# Shaping a minibinder for thioredoxin-dependent peroxiredoxin

The target is thioredoxin-dependent peroxiredoxin: MSRPSEGEPAPHFELTADDGSPVSNESLAGKRYVLYFYPKDDTPGCTTQACSLRDNFGRVMATGIEVFGVSPDSVKSHVKFREKYGLPYRLLADLGHQVADAFGVWVEKSFAGKTYKGVERSSFIIGPDGRIEHVLARVKPIEHVDLVLEALAS

The starting design is an 89-residue minibinder: QYVIPLKDAIEFLEKYLKEKGALDDLPDFQIVMDDFFDNLFADEEVKKRVDIDKVKELMNKAAEAVEKGDKEGARKFLEELIEELRKHQ

Every structure and every change in binding described here is a computed prediction, and none has been measured.

## Along the binder's second helix

The first round examines N39F and I52E. Predicted binding is greatly enhanced, and this variant becomes the parent, the design on which further replacements are made. In helix 2, N39 lies against the target's F111 and Y116, while F39 keeps both and also reaches target K114. A phenyl ring plausibly suits these aromatic neighbors better than an amide does. In helix 4, I52 has no lasting partner, whereas E52 forms a salt bridge with target K40. Either replacement, or both, could account for the gain.

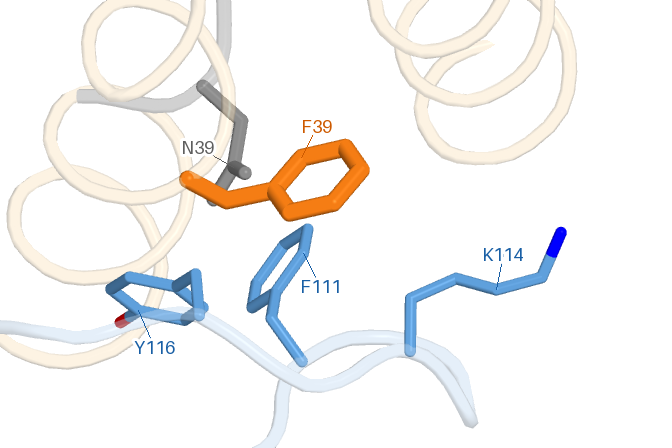
N39F beside target F111, K114 and Y116, with the old side chain in gray, the new one in orange and the target's residues in blue. Only one of the repeated predictions is pictured each time, with dashes for its possible hydrogen bonds; a bond that most other predictions lack is treated as absent in the text.

Think of the next pair, V32A and D35A, as a predicted downgrade, so the parent stays. Binder position 32 only grazes target F111 with either side chain. A35 still meets F111 but cannot keep the aspartate's salt bridge to target K109, and binder I31 loses touch with target K140 and P141. Those losses seem to outweigh a new hydrogen bond from binder D38 to target Y116.

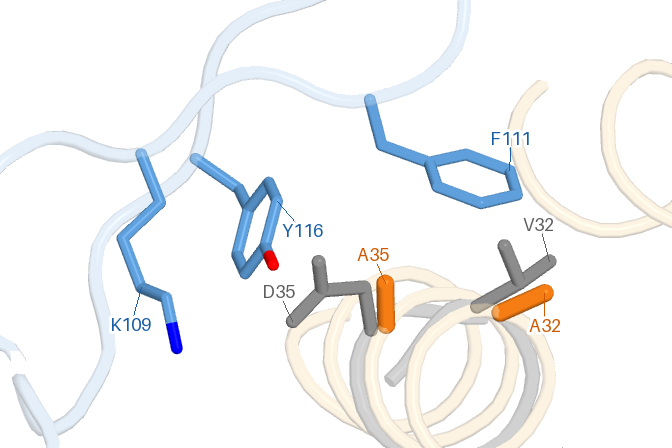
D35A and V32A with target K109, F111 and Y116.

After D34T and D38F, modelled binding is far worse than the parent's, and neither is kept. D34 hydrogen bonds to target T43 and the backbone of G45 and C46, and forms a salt bridge with R121. T34 merely rests against target P39. F38 touches target P39, K40 and Y116 but gives up the salt bridge from D38 to target K109. Surface contact appears to be a poor exchange for these polar links.

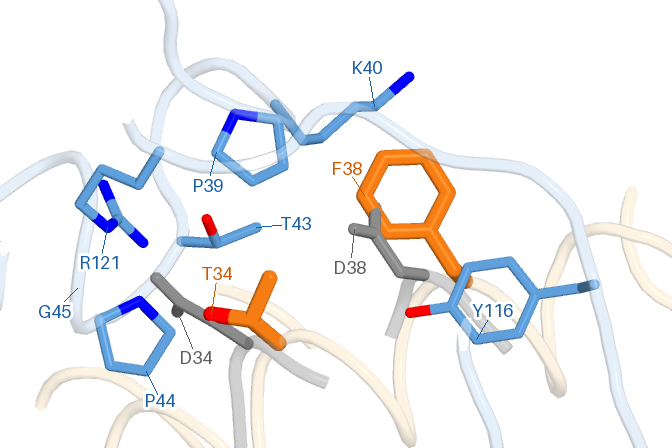
D34T and D38F among target P39, K40, T43, G45, Y116 and R121.

This round tries Q30W with D35I. Computed binding is sharply diminished, and the parent stands. W30 spreads over target P44, G45, T48 and P141 but lacks the glutamine's hydrogen bond to T48. I35 touches target F111 and Y116 but has no charge to offer K109. The binder also shifts on the target, with its I31 and M33 losing their contacts, which may mean the tryptophan is too large for the original arrangement.

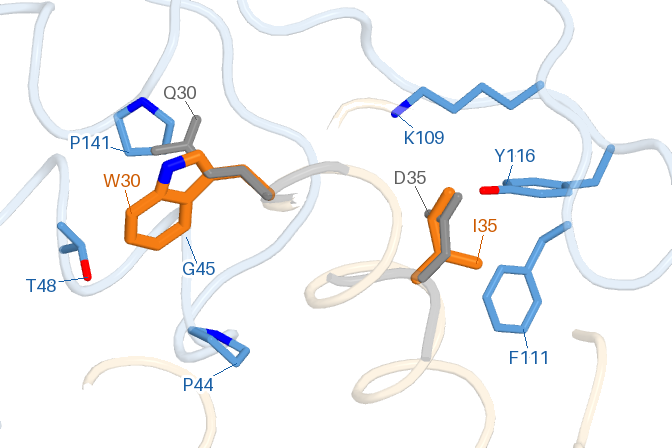
Q30W and D35I near target P44, T48, K109, F111, Y116 and P141, with the old binder laid onto the new pose.

## The flanking first and fourth helices

F12N with E52W amounts to a large downgrade in predicted binding and is set aside. In helix 1, F12 leans on target F111, while N12 meets target A112 instead. W52 gives up the salt bridge to target K40 and finds no stable contact in return. An aromatic contact and a charge pair disappear together, so their costs cannot be separated.

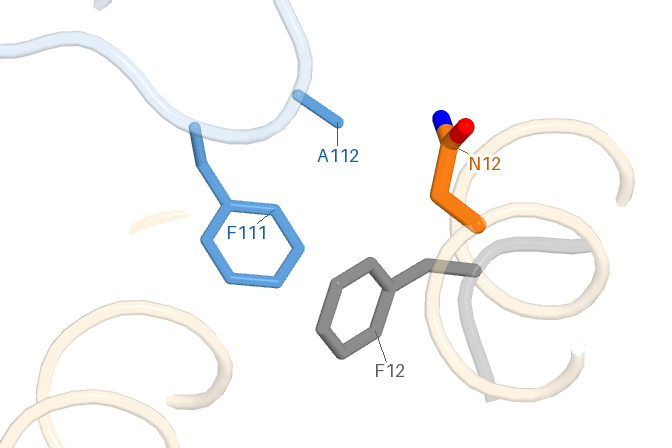
F12N next to target F111 and A112.

With I4Q and M59Q, binding is expected to be better than the parent's, and both are carried forward. Binder position 4 has no persistent contact before or after. M59 touches target T43 and P44, and Q59 retains only P44. Glutamine generally tolerates exposure to water better than the residues it replaces, but the contacts themselves do not explain the gain.

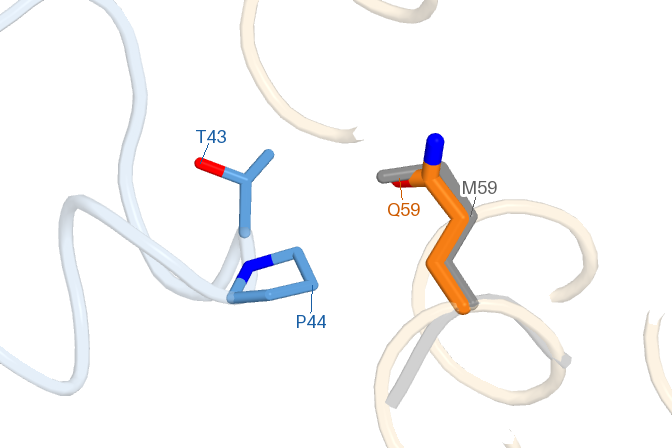
M59Q beside target T43 and P44.

## Around target G45 and F111

Here I31N and D34T are examined. They greatly weaken predicted binding, leaving the parent in place. I31 spans target K140 and P141, while N31 reaches only P141. This time T34 keeps hydrogen bonds to target T43 and the G45 backbone, but the links to the C46 backbone and R121 are again missing. A neutral hydroxyl seems able to do only part of a carboxylate's job.

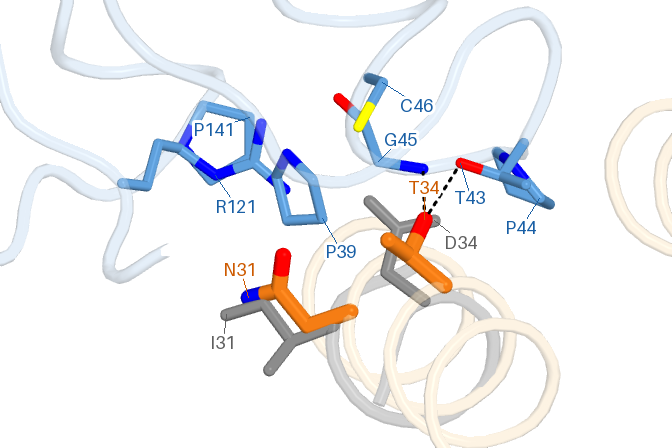
D34T and I31N with target P39, T43, G45, C46, R121 and P141.

Consider D35L with F39Y a downgrade in the model, and one that is not adopted. L35 touches target F111 as D35 does, and Y39 has the same target neighbors as F39: F111, K114 and Y116. The contacts offer no clear explanation, though removing an acid near target K109 or adding a hydroxyl to a packed ring could be costly.

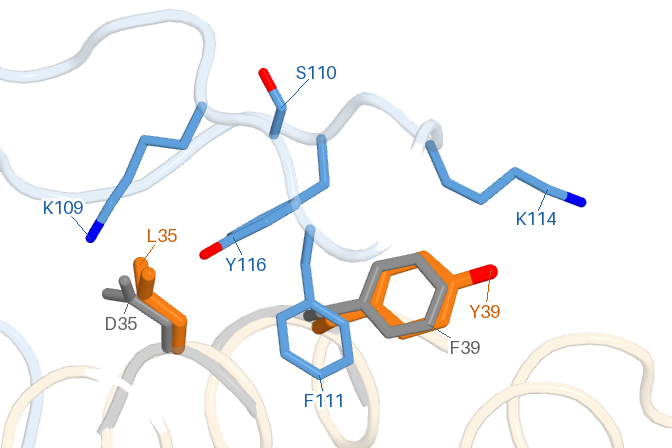
F39Y and D35L alongside target K109, S110, F111, K114 and Y116.

After D8N and F37M, predicted binding falls below the parent's, so both are dropped. D8 forms a salt bridge with target K114, which the uncharged N8 hardly reaches. M37 preserves the phenylalanine's contacts with target K40 and T43, while binder I31 slips away from target P141. The missing charge pair is a plausible cause, although the ring at 37 may matter too.

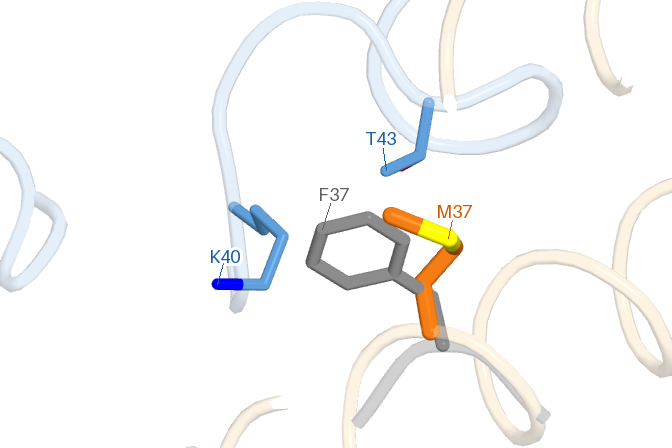
F37M against target K40 and T43.

The next round tests M33W and F39W. Modelled binding is much reduced, and the parent is retained. M33 sits against target P44, but the larger W33 only brushes it. W39 meets target F111, K114 and Y116, just as F39 does. Neither tryptophan gains a partner, which suggests that shape counts for more than size at one or both sites.

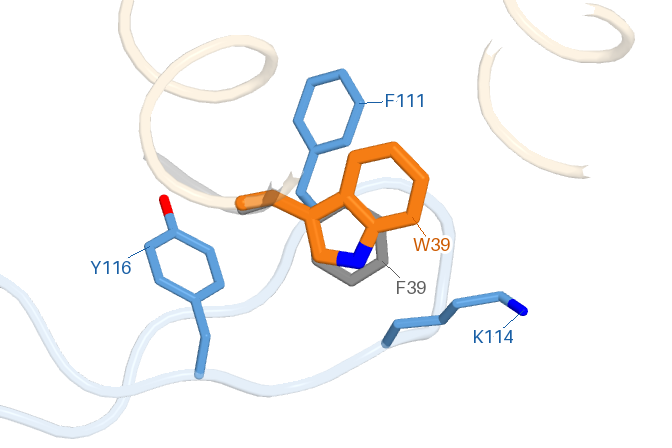
F39W with target F111, K114 and Y116.

Think of D34A with F39Y as a steep predicted downgrade, also discarded. A34 loses the hydrogen bonds to target T43, G45 and C46, and the salt bridge to target R121 dwindles to a glancing touch. Y39 again keeps the phenylalanine's neighbors. Since the earlier variant carrying F39Y suffers less, suspicion falls mainly on the loss of D34.

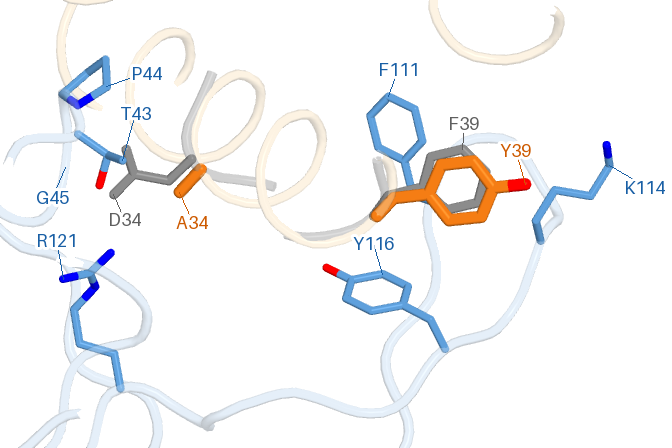
F39Y and D34A amid target T43, G45, F111, K114, Y116 and R121.

With F12W and M33F, computed binding is worse than that of the parent, which carries on unchanged. W12 keeps target F111 and adds A112, but F33 loses target P44 and has no other steady partner. Both aromatic replacements at 33 thus lose most or all of a contact that methionine makes, perhaps because its flexible chain can bend toward the proline.

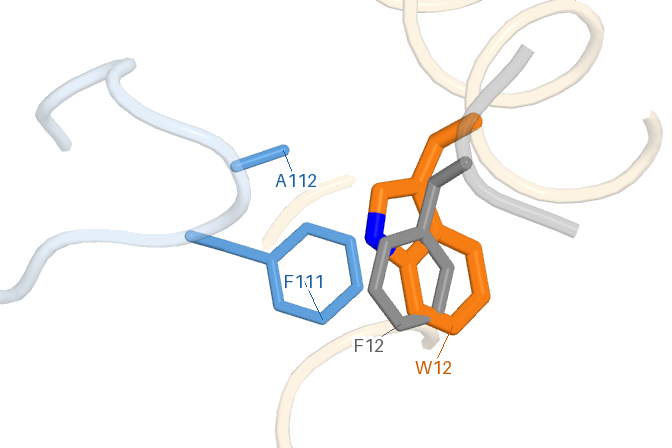
F12W beside target F111 and A112.

## Between target P39 and Y116

Here the replacements are P27I and D38K. Predicted binding is strongly diminished, and neither is retained. Binder position 27 touches target I142 either way. K38 lies along target P39 and Y116 and hydrogen bonds to the P39 backbone, but the salt bridge to target K109 is gone. A positive charge near the target's K109 and K40 is probably unwelcome, although removing the binder's proline could also contribute.

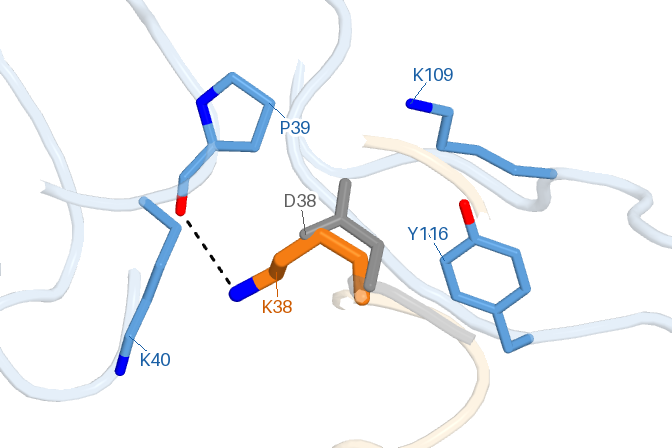
D38K among target P39, K40, K109 and Y116.

F12W paired with D38Y is a large downgrade in modelled binding, so the parent holds. W12 again covers target F111 and A112. Y38 contacts target P39, K40 and Y116 and hydrogen bonds to T43, at the expense of the K109 salt bridge. As with F38, a rigid ring may fit this space poorly despite finding neighbors there.

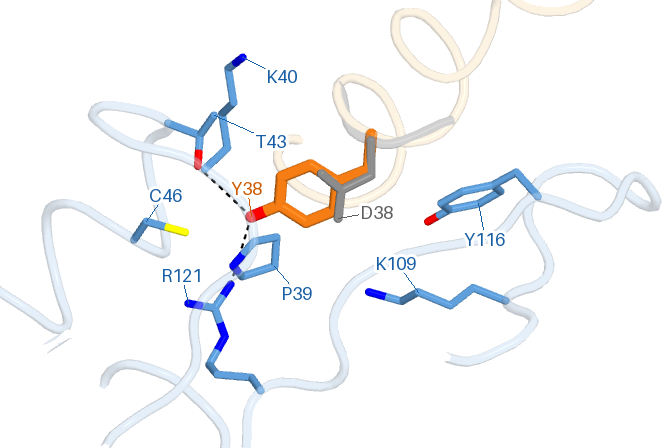
D38Y surrounded by target P39, K40, T43, C46, K109, Y116 and R121.

After D38E and N60H, predicted binding is better than the parent's, and this variant takes over. E38 keeps the salt bridge to target K109. Longer by one carbon, it also reaches target P39 and G118 and hydrogen bonds to Y116 and the V119 backbone. H60 preserves the asparagine's hydrogen bonds to target D42 while settling against D42, P44 and T47. Both add to existing interactions without giving them up, so both may help.

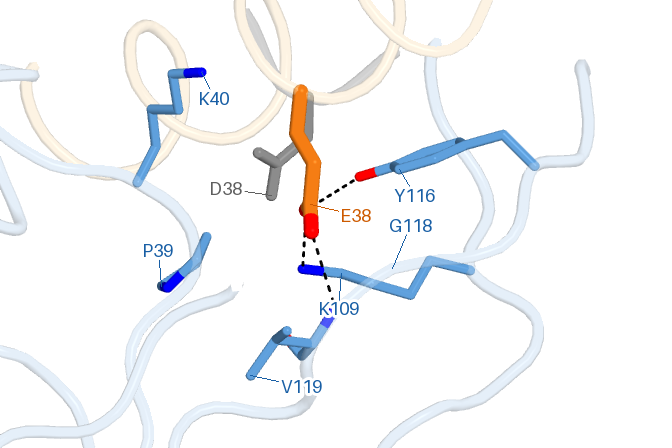
D38E with target P39, K40, K109, Y116, G118 and V119.

This round examines F36W and E38M. Computed binding is essentially unaffected, and the parent keeps F36 and E38. Either ring at 36 rests on target F111. M38 loses the glutamate's salt bridge and hydrogen bonds but fits against target P39, K40 and Y116. A flexible, neutral chain may therefore be enough at 38, unless W36 is making up for a loss.

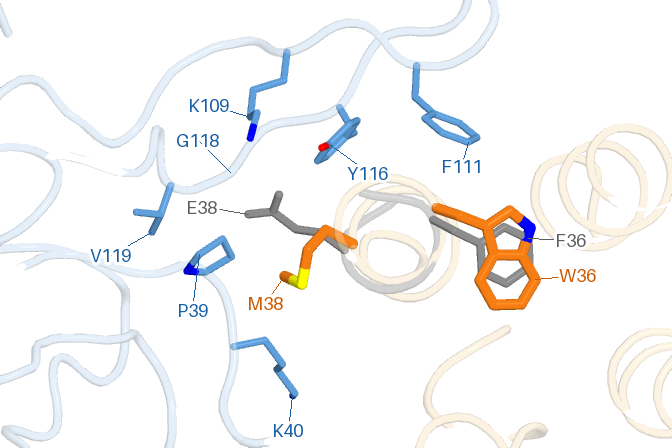
E38M and F36W near target P39, K40, K109, F111, Y116 and V119.

## Facing target F111 and A112

Think of F12W with Q59W as a major predicted downgrade that leaves the parent as it is. W12 shares target F111 and A112 with the phenylalanine it replaces, and W59, like Q59, touches target P44. Nearby, binder K56 loses its packing against target K40 and T43, possibly because of the added bulk at 59. Every variant with W12 fares worse, but none tests it alone.

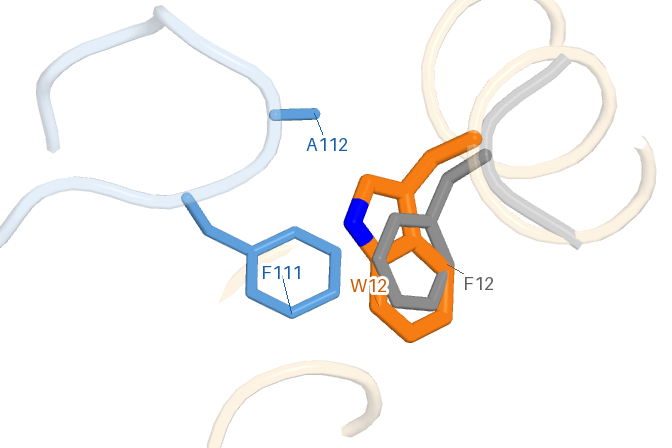
F12W facing target F111 and A112.

With F12N and V32Y, expected binding is on par with the parent's, and the parent stays. N12 remains in touch with target F111 and A112, while Y32 sits against F111, which valine only skims. The tyrosine may stand in for the lost ring. Alternatively, F12 may be dispensable, which would point to E52W as the main cost in the earlier F12N variant.

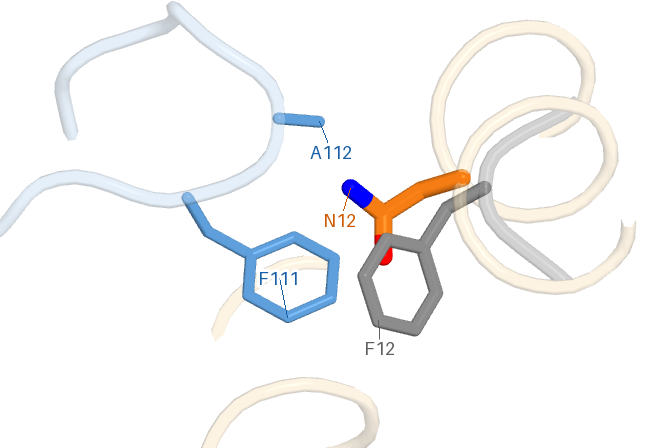
F12N alongside target F111 and A112.

## The whole interface

The best design overall carries I4Q, D38E, N39F, I52E, M59Q and N60H. It is predicted to bind far better than the starting design, and its interface is modelled with confidence.

Its sequence is: QYVQPLKDAIEFLEKYLKEKGALDDLPDFQIVMDDFFEFLFADEEVKKRVDEDKVKELQHKAAEAVEKGDKEGARKFLEELIEELRKHQ

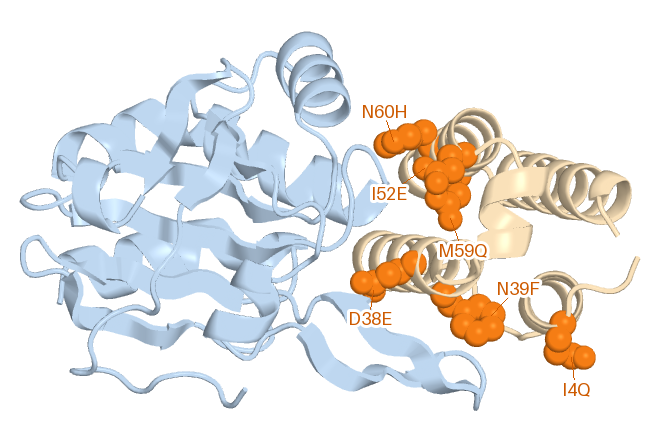
The final complex, with the target in pale blue, the binder in pale orange and the side chains that differ from the start as orange spheres.

Because the replacements come in pairs, preferences at single positions are inferences. The predictions most consistently favor aspartate at binder position 34, where it ties together target T43, the G45 and C46 backbone, and R121. At 38 they favor glutamate, which reaches target K109, Y116 and V119, though methionine is tolerated alongside W36. At 39 they favor phenylalanine against target F111, K114 and Y116, with further aromatic cover for F111 from binder position 36 and from 12 or perhaps 32.

Around that center, the favored design places the acids D8, D35 and E52 opposite target K114, K109 and K40, respectively. Binder M33, Q59 and H60 gather around target P44, with H60 also hydrogen bonding to target D42. Binder Q30 supplies a hydrogen bond to target T48, and I31 offers a hydrophobic surface to target K140 and P141.

The predictions argue against threonine or alanine at 34, a ring or a positive charge at 38, and nonpolar replacements for D35. They also disfavor aromatics at 33, anything larger than phenylalanine at 39, and tryptophan at 12, 30, 52 or 59. On this target, they favor well-placed acids and side chains that fit over added bulk.